# Shaping a minibinder against PhnG

The target is the phosphonate C-P lyase system protein PhnG from Alphaproteobacteria, and the binder is an 80-residue miniprotein. All structures and binding effects described here are predictions, not measurements.

Target: MEDWMTGAADQMANEVAQRTTLLRICSEATDLELANALQALGDLPAMTEIRPPEVGLTMLRGRMGGDGPPFNLGEATVTRAAVRLGTGVTGMSYLLGRRPEAARTAARIDALGQLSAYRPLIDELLVQPVGNRLSSERLIERAEAASTKVDFFTLVRGEDQPP

Starting design: KKKSPLNVLLVIKQDGDIDTGFAQVEDDDGDVDIYLAQIRVKDNKPTLLSIEDIWDPDEDVDEDDVDVELSDNGVIYVYI

Modelled complex:
Amino acid sequence: MEDWMTGAADQMANEVAQRTTLLRICSEATDLELANALQALGDLPAMTEIRPPEVGLTMLRGRMGGDGPPFNLGEATVTRAAVRLGTGVTGMSYLLGRRPEAARTAARIDALGQLSAYRPLIDELLVQPVGNRLSSERLIERAEAASTKVDFFTLVRGEDQPP
Amino acid sequence: KKKSPLNVLLVIKQDGDIDTGFAQVEDDDGDVDIYLAQIRVKDNKPTLLSIEDIWDPDEDVDEDDVDVELSDNGVIYVYI
């Protein structure tokens, strides 16, 4: 059968899940948490800023009934960046608010987090501490309501947008 | 085909049968574009519901040029 191909496909799914977790963590992290993690990584490989940090606007959109056509609710300030390692690996960030340095730092962390040499350290320095903070906050919120603020990414769905 | 993560949907939210996530695409000049997409997966068939260029949200994305593919392990690939 094709068990070796299933193993390779499982590896890709794991890498996608790991990167998705890191992107979510970076979006939830404070500027200080991001800066401290990057500094603790020490000497970093060279990176090119293929998209230097840029502050812009995005349209906040809602949908009727969850899956209807989108309608505009307003605008939010975002900061986005992308960097590339010499190996071609690209890291990106897309953060709510005017946060140029945080966006630069998050993009660098995303790129490094795709390297096996850095990912375990990033997990220790950033993913686990931020995840623990968010879990503690959710325990308090869960006693009141089942609300997940996947922050910026949830905002484009209109549930967290003021009416 | 199973190339770098640049063509993979990085799913940040799942709501019913709708996945929302980022697709990271590199063009011939080496520039990176990032799209926010929603894809319905029903009966193992992915259907593009919406896609937006988050670097230039005023630019319309021609959805007819976007191809989506669901692999056996649940990874969604987006080709733009």

The starting design lies across both helices and strands of PhnG. Binder V8, L10 and V75 meet the target's helical V16, R19, L23 and A13. Binder F22, I34 and I54 cover a strand patch formed by target M92 and Y94, with binder W55 nearby. Salt bridges reach target R51, R61, D67 and R84. This design is the first lead.

## 1. D33S+V75L

Binder D33, in strand 3, forms a salt bridge with target R51, while V75, in strand 6, rests on target A13. The pair of mutations is predicted to weaken binding. L75 reaches target M12, A13 and V16, but S33 has no stable partner, and the shifted binder loses its backbone hydrogen bond from G30 to target R84. The polar losses may outweigh the extra packing, though neither mutation is tested alone.

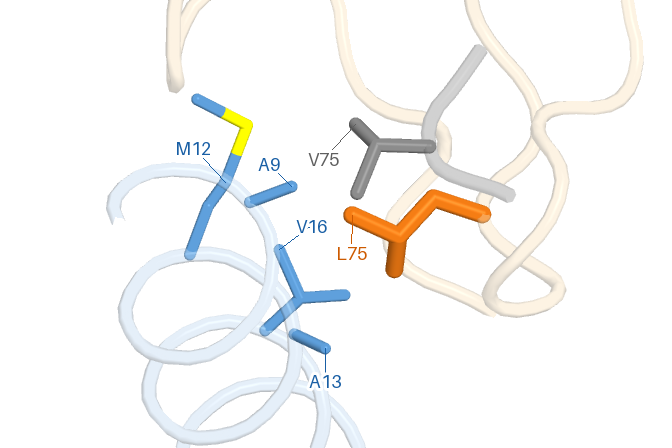
V75L beside target A9, M12, A13 and V16, with the old side chain gray, the new one orange and target residues blue. In every panel, a dashed line is a polar contact in that particular model; a bond that most other predictions lack is treated as absent in the text.

## 2. Q38E+I54Y

Binder Q38, in strand 3, hydrogen-bonds to target R63, and the loop residue I54 lies against target Y94. Predicted binding weakens. The variant cannot be placed reliably, so it is unclear whether the added charge or the bulkier ring is responsible.

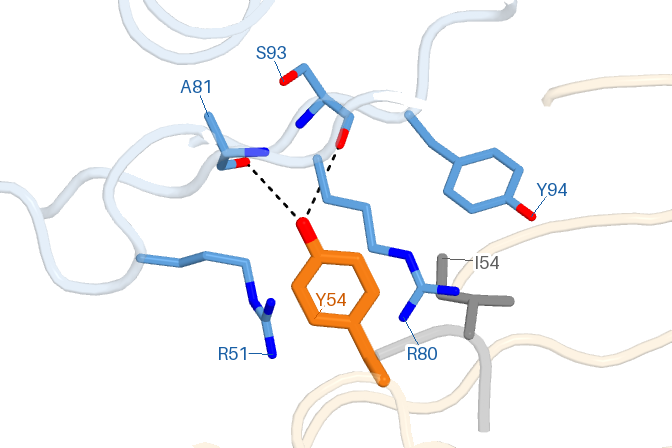
I54Y with target R51, R80, A81 and Y94.

## 3. G30Q+I54Y

The same mutation at the I54 contact with target Y94 now accompanies one at binder G30, whose strand 3 backbone bonds to target R84. Together they are predicted to weaken binding greatly, and the placement is uncertain. Glycine may permit a backbone shape that glutamine disfavors, but the tyrosine could also contribute.

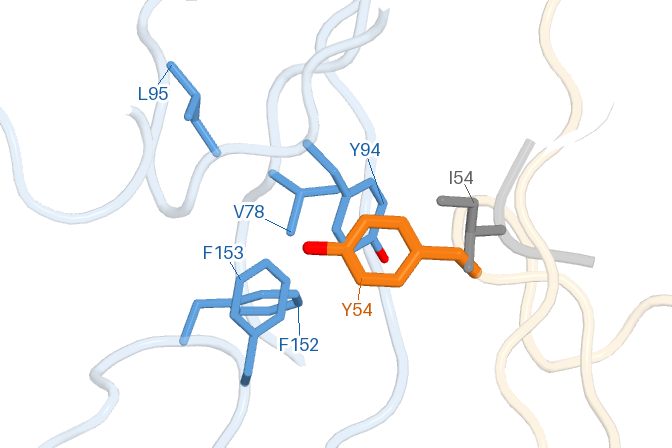
I54Y laid onto the earlier design's pose, near target V78, Y94, L95 and F153.

## 4. L6A

Binder L6 sits in a loop with no lasting target contact. Alanine leaves predicted binding about the same, and the current lead stays. Although the binder shifts and gains contacts elsewhere, A6 also has no partner, suggesting that this side chain matters little.

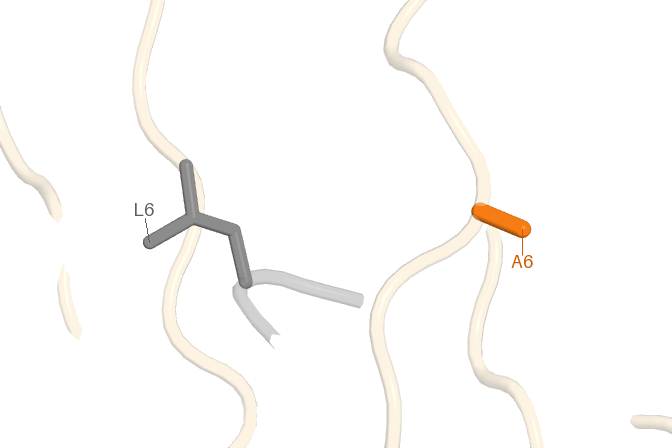
L6A, with the old binder laid onto the new pose and no target residue close enough to draw.

## 5. L9K

The binder's loop residue L9 only grazes target V16. Lysine here is predicted to weaken binding, with no dependable pose. So light a contact explains little; the leucine might instead support the binder's own fold.

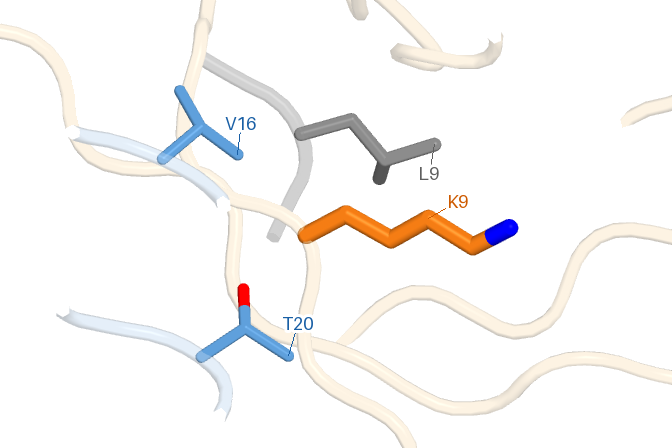
L9K near target V16 and T20.

## 6. I54Q

Binder I54, the loop partner of target Y94, now changes alone. The prediction is weaker binding and an unresolved placement. A polar amide is probably a poor substitute for a compact hydrocarbon against the tyrosine ring.

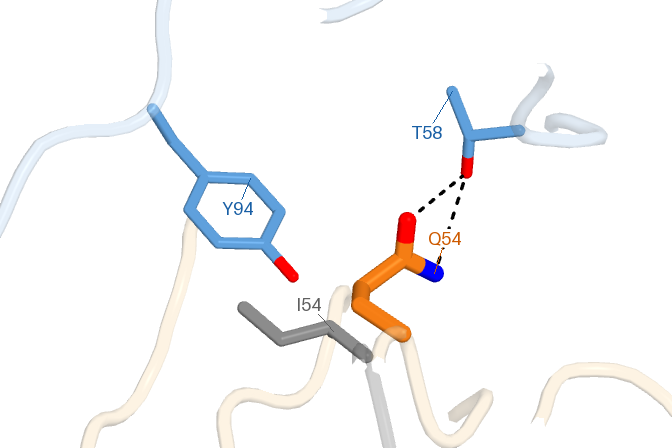
I54Q beside target T58 and Y94.

## 7. W55F

In the same binder loop, W55 lies over target R51, R80, A81 and A82 and makes a backbone hydrogen bond to R80. Phenylalanine is predicted to strengthen binding, and this design becomes the current lead. F55 keeps the packing partners but not the hydrogen bond. Its smaller ring may fit more easily between the arginines and over the alanines.

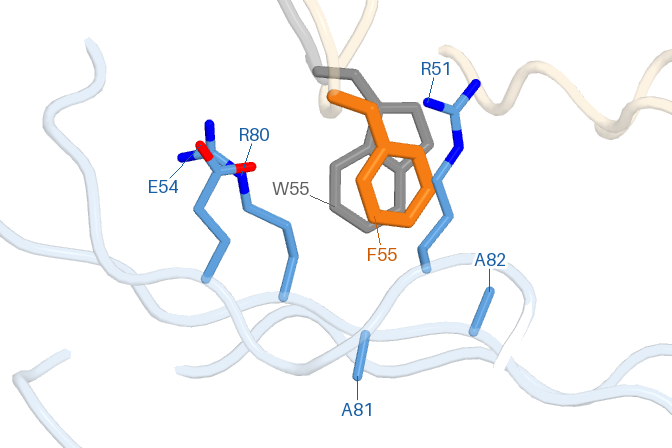
W55F among target R51, R80, A81 and A82.

## 8. Q24F

Binder Q24, in strand 2, hydrogen-bonds to target R19 and touches target T90. The mutation is predicted to weaken binding sharply, leaving no trustworthy pose. Phenylalanine cannot accept that hydrogen bond, and its bulk may crowd the site.

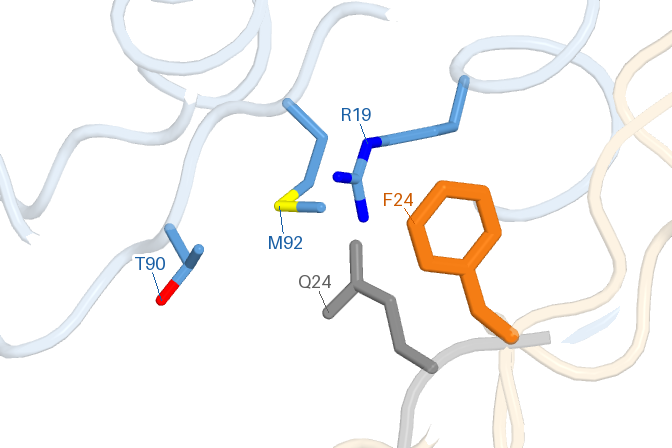
Q24F with target R19, T90 and M92.

## 9. L36K

In the current lead, binder L36 on strand 3 leans against target Y94. Predicted binding strengthens with lysine, which is carried forward alongside F55. K36 merely brushes target T58 and Y94, but the binder shifts so that its I54 meets target R80 and its N73 meets target A13. The benefit may come from this reseating, helped by a slender, flexible side chain.

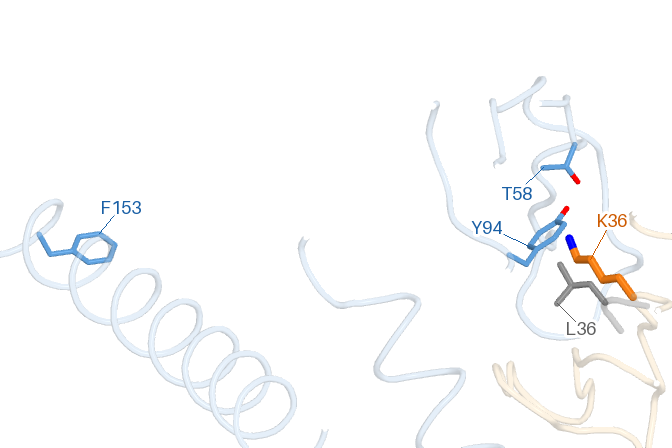
L36K near target T58, Y94 and F153.

## 10. V32Y

Binder V32, also in strand 3, sits against target I50. Tyrosine is predicted to weaken binding considerably. Y32 touches target I50 and T90, and binder D31 gains a salt bridge to target R84, yet binder I54 loses its packing against target R80. The large ring may push the binder into a poorer overall fit.

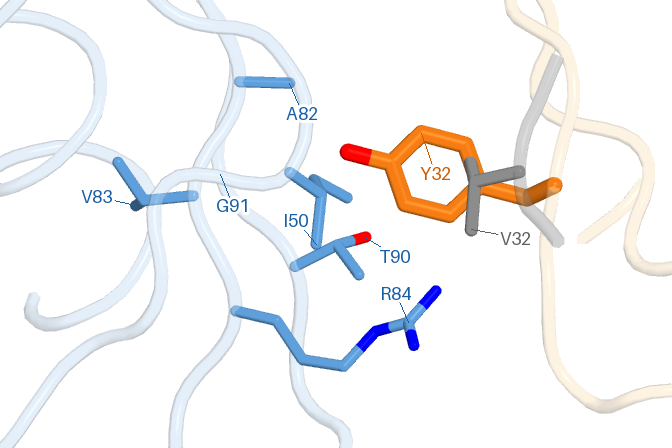
V32Y beside target I50, R84 and T90.

## 11. K36W

Binder K36 makes only light contact with target T58 and Y94. With tryptophan, much weaker binding is predicted, and no convincing pose emerges. A position that takes leucine or lysine may lack room for a rigid double ring.

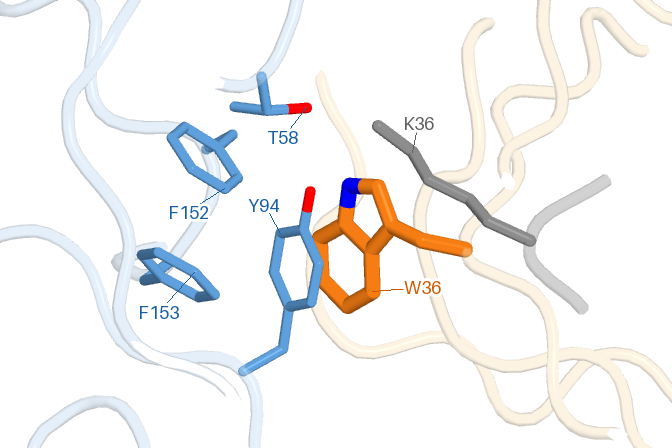
K36W with target T58, Y94, F152 and F153.

## 12. D15E+F55M

Binder D15, in strand 1, skims target R63, while F55 covers target R51, R80, A81 and A82. This combination is predicted to weaken binding markedly. E15 finds no steady partner, and M55 moves toward target I50 and R51. Despite new contacts with target R80, the binder loses the salt bridge from its D33 to target R51. Losing the aromatic ring is a plausible cause, but D15E cannot be excluded.

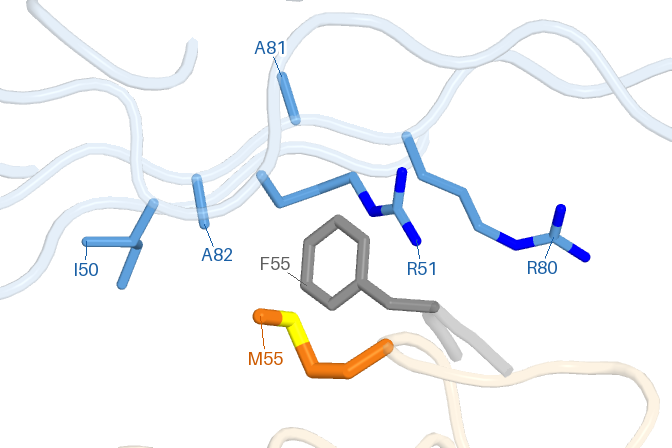
F55M among target I50, R51, R80, A81 and A82.

## 13. F22E

From strand 2, binder F22 presses on target M92 and Y94. Glutamate is predicted to weaken binding severely, and the binder's position becomes uncertain. Burying a charge against this largely nonpolar patch is probably costly.

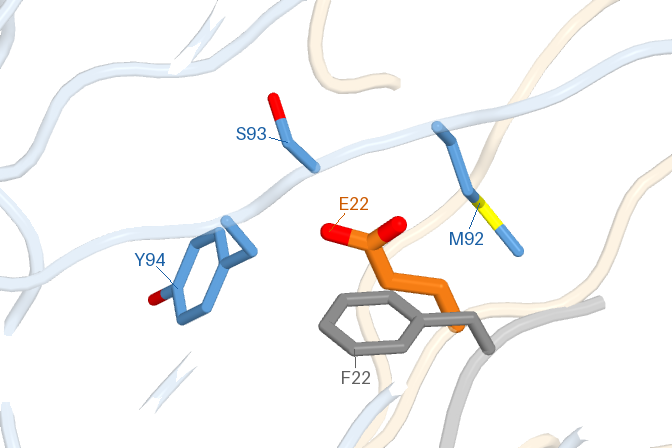
F22E beside target M92, S93 and Y94.

## 14. F22I

Binder F22, spanning target M92 and Y94, next becomes isoleucine. Again the predicted weakening is large. In a shifted pose, I22 touches M92 but misses Y94. Hydrophobicity alone seems insufficient: both substitutions point to a need for the ring's shape and reach.

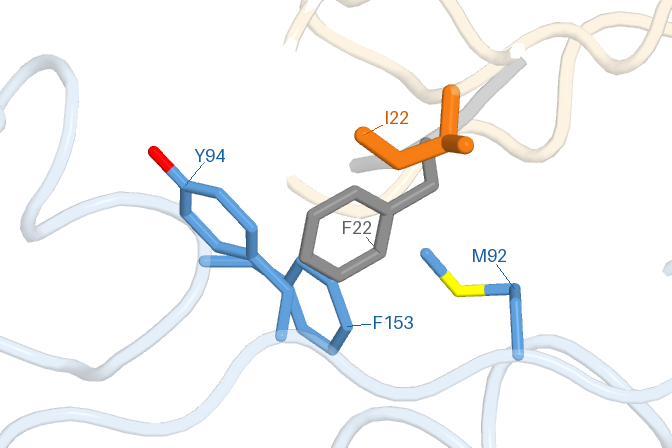
F22I with target M92, Y94 and F153.

## 15. V8P+D19L

The binder's loop residue V8 touches target V16, whereas D19, in strand 2, has no consistent target partner. The two mutations are predicted to strengthen binding, and both are kept. P8 stays on V16, and L19 remains unpartnered. As the binder shifts, its R40 hydrogen-bonds to the backbone of target G66, and its L49 gains packing and a backbone hydrogen bond with target R63. Proline may stiffen the loop, but neither mutation can be credited separately.

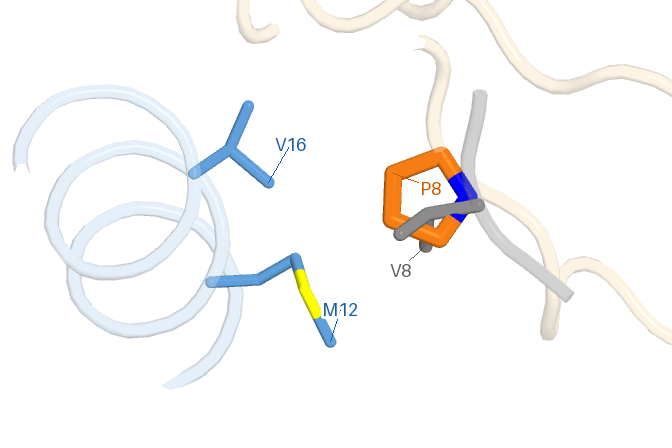
V8P near target M12 and V16.

## The resulting binder

The best design carries V8P+D19L+L36K+F55 in place of W55, that is, V8P+D19L+L36K+W55F. It has a confidently modelled interface and is predicted to bind far more strongly than the starting design.

Final design: KKKSPLNPLLVIKQDGDILTGFAQVEDDDGDVDIYKAQIRVKDNKPTLLSIEDIFDPDEDVDEDDVDVELSDNGVIYVYI

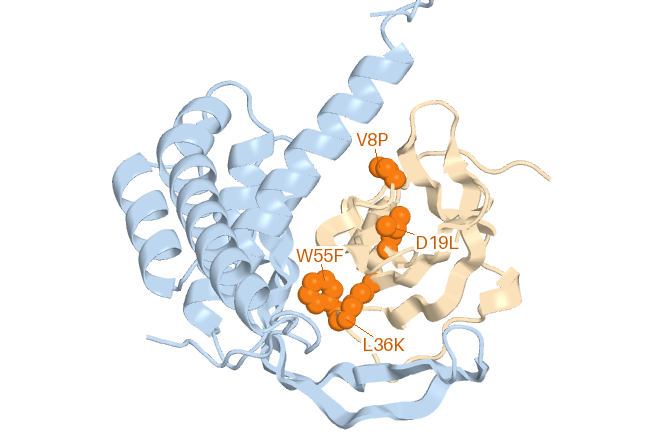
The final complex, with the target pale blue, the binder pale orange and the side chains that differ from the start as orange spheres.

## What PhnG wants from a binder

The predictions favor phenylalanine at binder position 22, across target M92 and Y94, and at 55, over target R51 and R80 to A82. They also favor a compact hydrophobic residue at 54, a hydrogen-bonding glutamine at 24 facing target R19, a small valine at 32 and a flexible lysine at 36.

Binder P8, L10, I12 and V75 supply nonpolar contacts with the target's helices, while binder G30, R40 and L49 provide polar links to target R84, G66, D67 and R63. Their individual contributions are untested, and P8 is supported only together with L19.

The predictions argue against bulky rings at binder positions 24, 32 and 36, lysine at 9, glutamine at 54, and glutamate or isoleucine at 22. Added contacts can accompany weaker predicted binding, so the fit of the whole binder appears to matter more than the reach of one side chain.